Side-chain variants of a minibinder against TrkA

TrkA is a regulatory subunit of bacterial potassium uptake systems. The site considered here combines a largely hydrophobic surface of helices and strands with charged residues in the neighbouring loops.

Target sequence, possibly a single domain: MSHFAVIGLGSFGFHVATGLVKAGHQVVAIDLDEKKVEQIKDQVTQAVIYDAKEKANLPEIIGDEMDAVIVSLGKKIEESILITFYLKEMNIPRIIVKSINEVHGKLLSLIGASDIIYPEKSEAGRLVQKLTSRNLIEHIPLAEEHSIVQFEAPDSFIGKSLKELQLRNKHKVEVIAIKEVVTDKFYVVPEADFKIKPDSALILIGKDSDIAKLKFPKS

Starting binder, 90 residues long: LSEEGLTPEEKRALRRYHRKADRIWERFRRRHRRVVEDYRRRAREAGPGEEPRLAARFFRELYDLLLEFAEGIDREYAEYQRELRRIRGQ

Modelled complex:
Amino acid sequence: MSHFAVIGLGSFGFHVATGLVKAGHQVVAIDLDEKKVEQIKDQVTQAVIYDAKEKANLPEIIGDEMDAVIVSLGKKIEESILITFYLKEMNIPRIIVKSINEVHGKLLSLIGASDIIYPEKSEAGRLVQKLTSRNLIEHIPLAEEHSIVQFEAPDSFIGKSLKELQLRNKHKVEVIAIKEVVTDKFYVVPEADFKIKPDSALILIGKDSDIAKLKFPKS
Amino acid sequence: LSEEGLTPEEKRALRRYHRKADRIWERFRRRHRRVVEDYRRRAREAGPGEEPRLAARFFRELYDLLLEFAEGIDREYAEYQRELRRIRGQ
Repeated sequence: MSHFAVIGLGSFGFHVATGLVKAGHQVVAIDLDEKKVEQIKDQVTQAVIYDAKEKANLPEIIGDEMDAVIVSLGKKIEESILITFYLKEMNIPRIIVKSINEVHGKLLSLIGASDIIYPEKSEAGRLVQKLTSRNLIEHIPLAEEHSIVQFEAPDSFIGKSLKELQLRNKHKVEVIAIKEVVTDKFYVVPEADFKIKPDSALILIGKDSDIAKLKFPKS
Repeated sequence: LSEEGLTPEEKRALRRYHRKADRIWERFRRRHRRVVEDYRRRAREAGPGEEPRLAARFFRELYDLLLEFAEGIDREYAEYQRELRRIRGQ
């Protein structure tokens, strides 16, 4: 028996919540829409009318010892990202998020969602992606010649600031975040004076040829 | 995308695509810089507990820019492919 929360009770979320209860698990179902909560309340352990964008009561409503939280908010991109950040702060072991498309899903994965549900991919398409996908930590294609990459900081970067490195101006890449691998800390758009630490990885967006030059510089 | 093995006319088509793709990329970079600057300003002014909302807004704005960029590149790449087929008599 496991404990789950489901945030968002559209068709997908509703069926996930009721299915988990039928499988013998405890489920807290959460939606802002009173009608959706009323429809499910007798089919789940607890159903709560709550706006999950409001952090204050979210930990109390979800409760302690949650095994996973499923986020299914349809086309609400910013809200799904916000709630994912809140769930990361709560140290939820598994954060499963339904994406609306590949870009949304890739961003959710980068910020720490454990699993991404891609509802429009066929079974075959999901298999092909699994067999051919690169590690999400290392390389995510954006376009024919552009990618998002996780770039492990080389020794030459350590101790230097983002300002000193001039990644945007000299190397033509954009830094969107830095991860500290050992501490699992995630810095959204660090300040220019941020100094690179030994266990750092940079999340970069750029042209593939520019990223390649960064990996293999000619001093 | 390599120029290796392309005819002179095919190389010109590829270079036209690259010039257009470079313009789309530079527009993305300018707009992304504005999003970064706005985030940094709001982060300096933020009170306790506001960081997740600021980060979510940043990633939403990045999402919009990434979609626009990808769609623009896809349109120009499709046009390049059509031009290649025309050159090759296909």

All structures and outcomes come from computational models of the complex, and none is measured. The binder engages the site mainly through two helices. Each mutant of the binder is compared with the baseline, the best design up to that point.

V36A shortens a first-helix side chain that rests against target Val189. The mutation is predicted to be beneficial and enters the baseline. Ala36 keeps that contact, and binder Phe59 gains one with target Ile176. Removing a β-branched side chain may help the helix settle against the target.

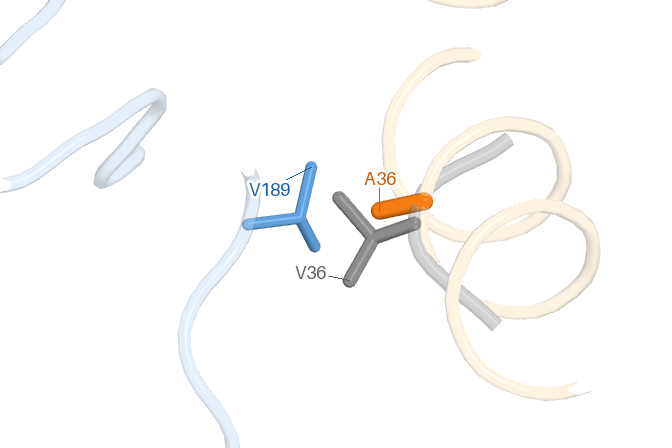
V36A beside target Val189, with the old side chain in gray, the new one in orange and the target in blue. Only one of the repeated predictions is pictured each time, with dashes for its possible hydrogen bonds; the description keeps to bonds found in a majority of the models.

R57I replaces a second-helix arginine that only grazes target Glu78. The predicted effect is neutral, and Arg57 stays. Ile57 lies against Glu78, which also forms a salt bridge with binder Arg60, but these additions bring no evident advantage.

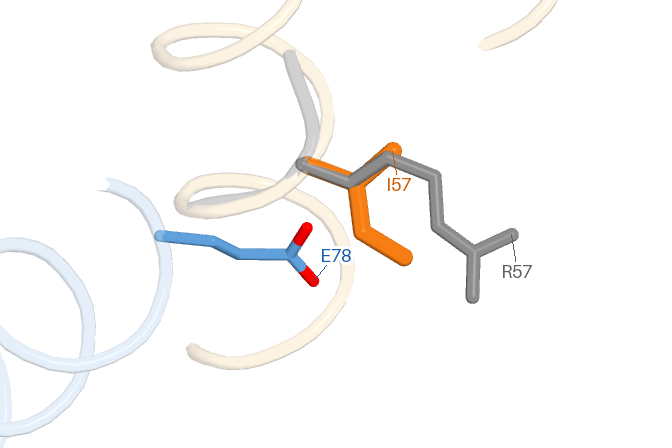
R57I beside target Glu78.

R29Y alters a first-helix arginine that forms a salt bridge with target Glu174, lies along target Lys172 and hydrogen-bonds to the backbone of target Arg168. It is predicted to be strongly deleterious and is dropped. The mutant cannot be placed reliably on the target, so its contacts are unknown, although losing the charge pair is a plausible cause.

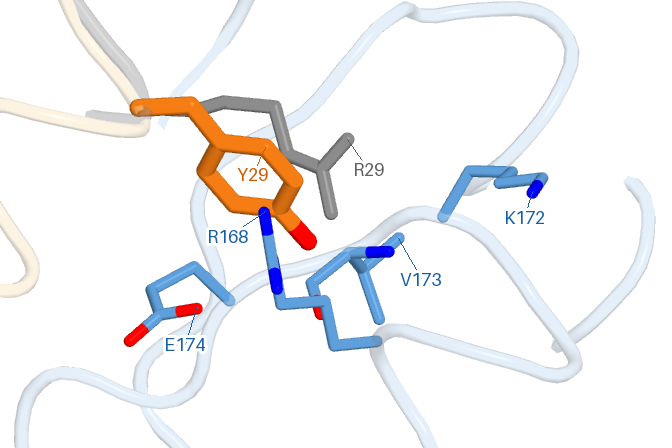
R29Y with target Arg168, Lys172, Val173 and Glu174.

A36D puts an acid where alanine touches target Val189. This is predicted to be neutral, so Ala36 remains. Aspartate keeps the contact, while contacts elsewhere shift and the salt bridge from binder Arg44 to target Glu191 is lost. Since aspartate does about as well as alanine, the absence of β-branching may matter more here than hydrophobicity.

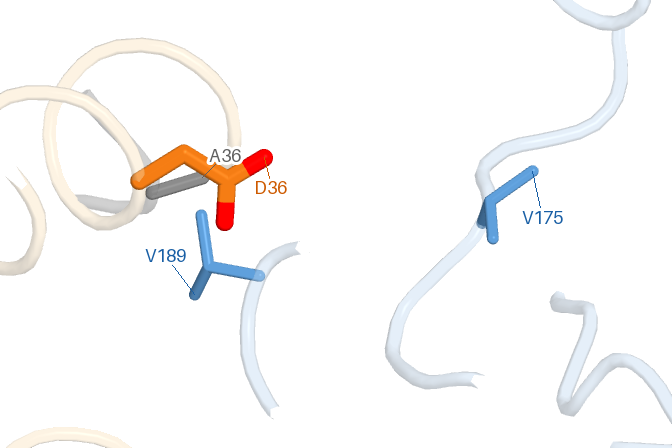
A36D with target Val175 and Val189.

R29S/R30L changes both the arginine paired with target Glu174 and its neighbour, which has no persistent contact with the target. The pair is predicted to be deleterious and is not kept. Ser29 hydrogen-bonds to Glu174 but gives up the salt bridge and the contacts with target Arg168 and Lys172, while Leu30 gains no lasting partner. Position 29 is the likelier cause, though this mutant does not separate the two.

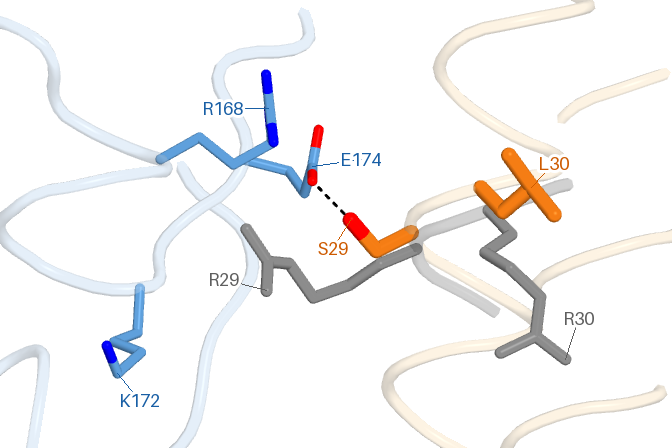
R29S/R30L with target Arg168, Lys172 and Glu174.

R33Q/A70V replaces a first-helix arginine lying against the like-charged target Arg168 and a second-helix alanine that scarcely reaches target Leu142. Together the mutations are predicted to be beneficial, and both join the baseline. Gln33 hydrogen-bonds to Arg168, and Val70 packs against Leu142. Relief of charge repulsion, fuller hydrophobic packing or both could account for the gain.

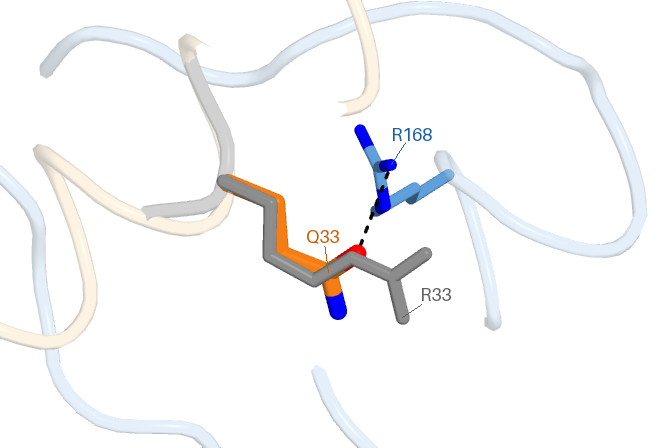
R33Q beside target Arg168.

R29H exchanges the arginine that pairs with target Glu174, close to the positive target residues Arg168 and Lys172. A strongly deleterious effect is predicted, and the baseline is unchanged. His29 touches Arg168 and hydrogen-bonds to Glu174, but the salt bridge disappears, as do the hydrogen bonds from binder positions 29 and 33 to Arg168. Arginine's reach and charge apparently outweigh any repulsion from its surroundings.

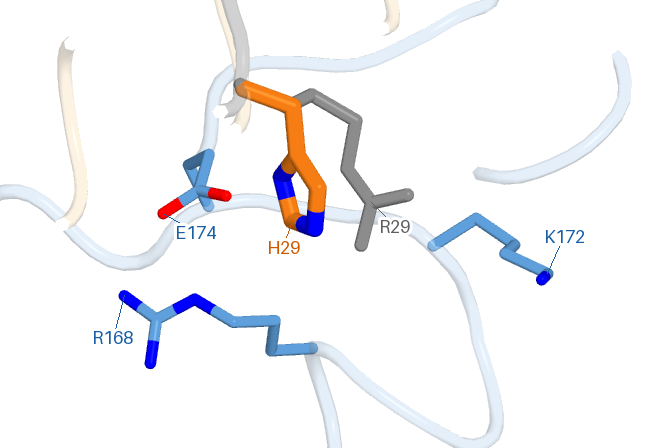
R29H with target Arg168, Lys172 and Glu174.

H32F acts on a first-helix histidine that hydrogen-bonds to target Glu174 and touches target Ile176. The mutation is predicted to be beneficial and is carried forward. Phe32 loses the hydrogen bond but lies along the target strand from Glu174 through Val175 to Ile176, and binder Gln33 now bonds to Glu174. The nonpolar ring probably suits this strand better, with its neighbour taking over the polar role.

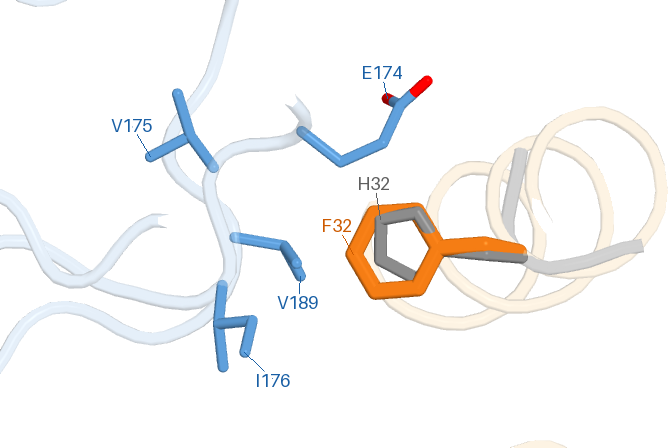
H32F with target Glu174, Val175, Ile176 and Val189.

L67V trims a second-helix leucine in contact with target Val103. The change is predicted to be neutral, leaving Leu67 in place. Valine reaches the same partner, which suggests that either aliphatic side chain is sufficient.

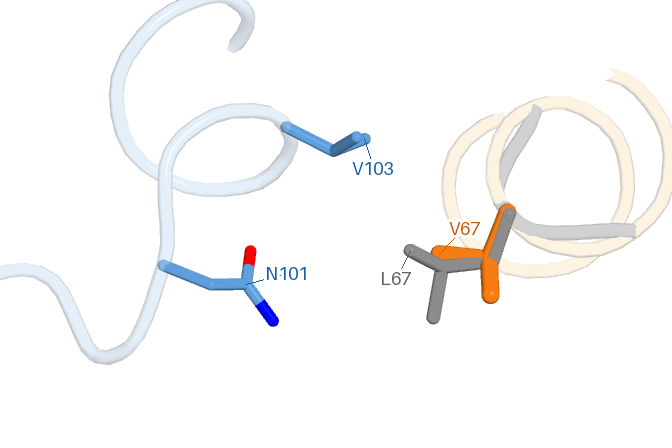
L67V with target Asn101 and Val103.

Y77V removes a ring late in the second helix that leans on target Glu144. Its predicted effect is neutral, and it is not adopted. Val77 still meets Glu144, while binder Leu1 trades its contacts with target Glu145 for one with Glu144. The aromatic ring seems dispensable beside this acidic loop.

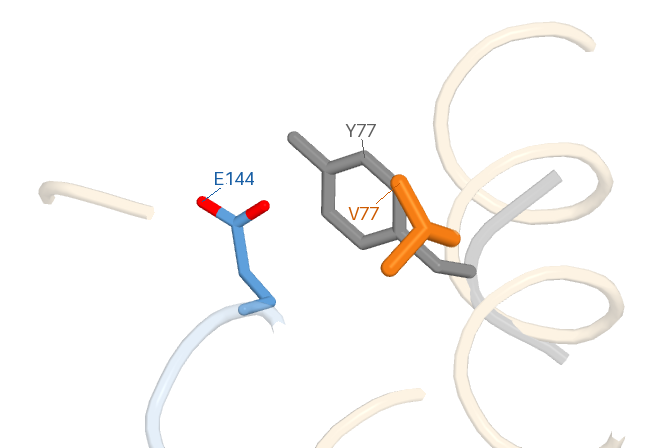
Y77V beside target Glu144.

R29Y is next made on the baseline containing Phe32, Gln33 and Val70, where Arg29 still pairs with target Glu174 and contacts target Arg168 and Lys172. The mutant is predicted to be strongly deleterious and is set aside. Tyr29 keeps the hydrogen bond to the Arg168 backbone and touches Glu174, but loses the salt bridge and the Lys172 contact. Every replacement tried here lacks arginine's charge, pointing to the salt bridge as the likely common factor.

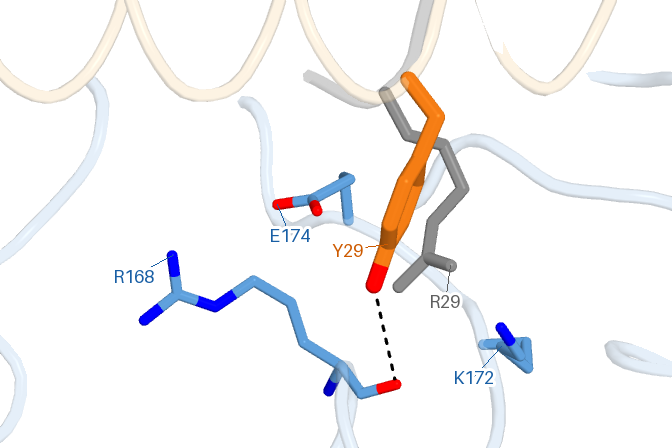
R29Y with target Arg168, Lys172 and Glu174.

Y39V/V70M shrinks a first-helix tyrosine covering target Val188 and Val189 and lengthens the valine on target Leu142. The combination is predicted to be neutral, and neither mutation is retained. Val39 touches only Val189, binder Ala55 picks up Val188, and Met70 spans Leu142 and target Val103. A loss and a gain may cancel, or each may matter little.

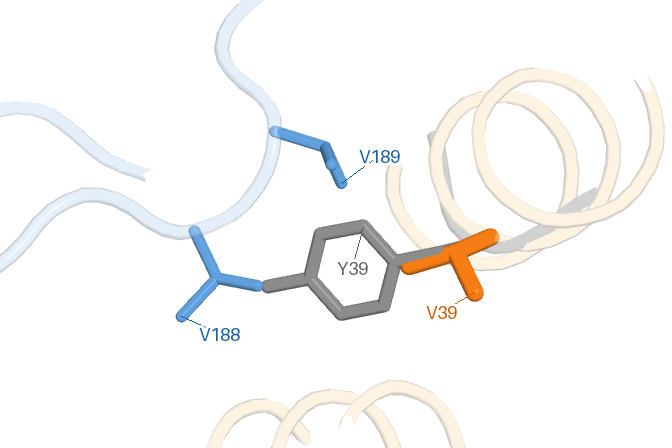
Y39V with target Val188 and Val189.

R44N replaces a first-helix arginine that forms a salt bridge with target Glu191. A neutral effect is predicted, and the baseline keeps Arg44. Asn44 has no consistent target partner, so this bridge appears to contribute little, perhaps because it is exposed to solvent.

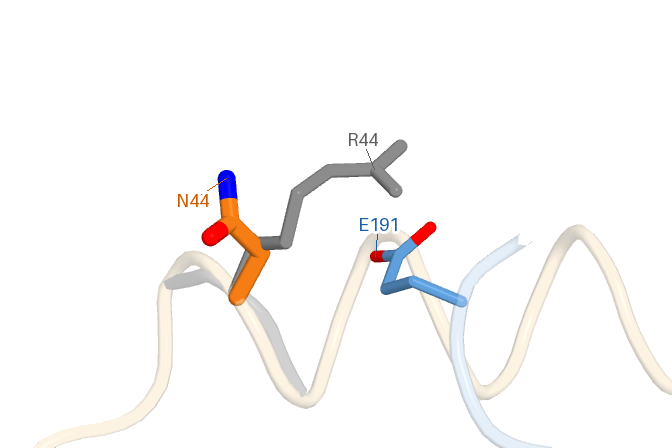
R44N beside target Glu191.

Q33H changes the glutamine that rests on target Arg168 and hydrogen-bonds to target Glu174. It is predicted to be neutral, so Gln33 stays. His33 keeps the Arg168 contact without the Glu174 bond, and the backbone of binder Arg29 gains a hydrogen bond to Arg168. A polar, largely uncharged side chain may be all this position needs.

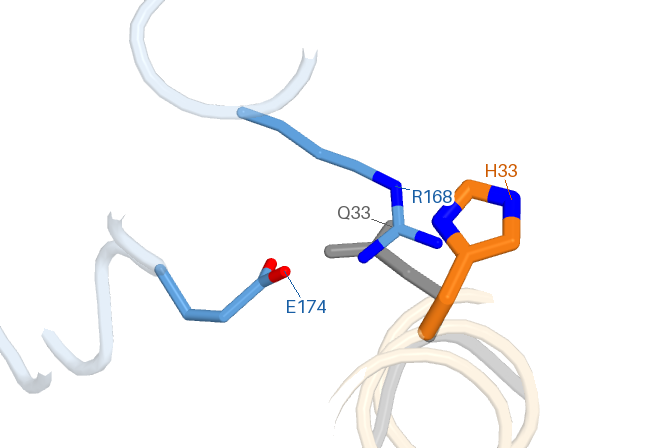
Q33H with target Arg168 and Glu174.

Y63H alters a second-helix tyrosine that sits among target Ile77, Val103, His104 and Leu107 and hydrogen-bonds to target Asn101. This mutant is predicted to be beneficial and becomes the baseline. His63 keeps the same partners and the hydrogen bond, while the distant binder Leu1 gains a contact with target Glu144. The smaller ring may fit more easily, but the contacts do not clearly explain the gain.

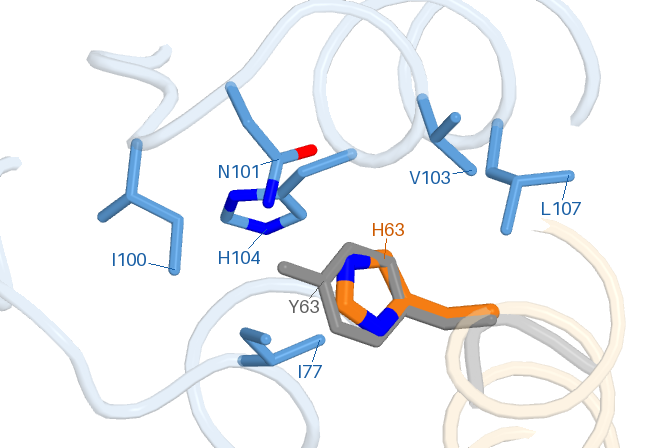
Y63H with target Ile77, Ile100, Asn101, Val103, His104 and Leu107.

The best design overall carries H32F/R33Q/V36A/Y63H/A70V. It ranks far above the start in the predictions, and its interface is modelled with confidence.

Final binder sequence: LSEEGLTPEEKRALRRYHRKADRIWERFRRRFQRVAEDYRRRAREAGPGEEPRLAARFFRELHDLLLEFVEGIDREYAEYQRELRRIRGQ

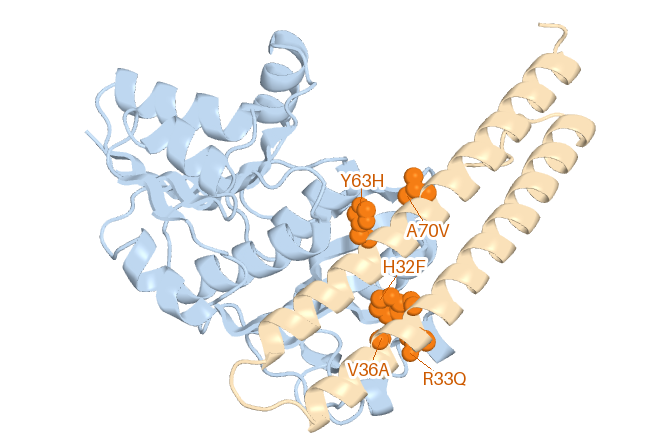
The final complex, with the target in pale blue, the binder in pale orange and the side chains that differ from the start as orange spheres.

The predictions favor a binder that covers the target's hydrophobic surface and matches the charges around it. In the models, binder Phe59 sits among target Ile81, Phe85, Ile111, Ile176, Phe186 and Val188, supported by binder Phe58, Leu62 and Leu66, while binder Trp25 and Phe28 cover target Ile205. These positions are not varied, so their importance is inferred from contacts alone.

Among the varied binder positions, the clearest predicted preference is for arginine at 29, paired with target Glu174. Also favored are phenylalanine at 32 along the target strand, alanine or aspartate at 36 against target Val189, and histidine at 63 beside target Asn101. An uncharged polar residue at 33 and a hydrophobic residue larger than alanine at 70 are favored as a pair. Positions 44, 57, 67 and 77 tolerate the substitutions tried. The predictions argue against replacing Arg29, against valine at 36 and, less certainly, against a positive charge at 33 next to target Arg168.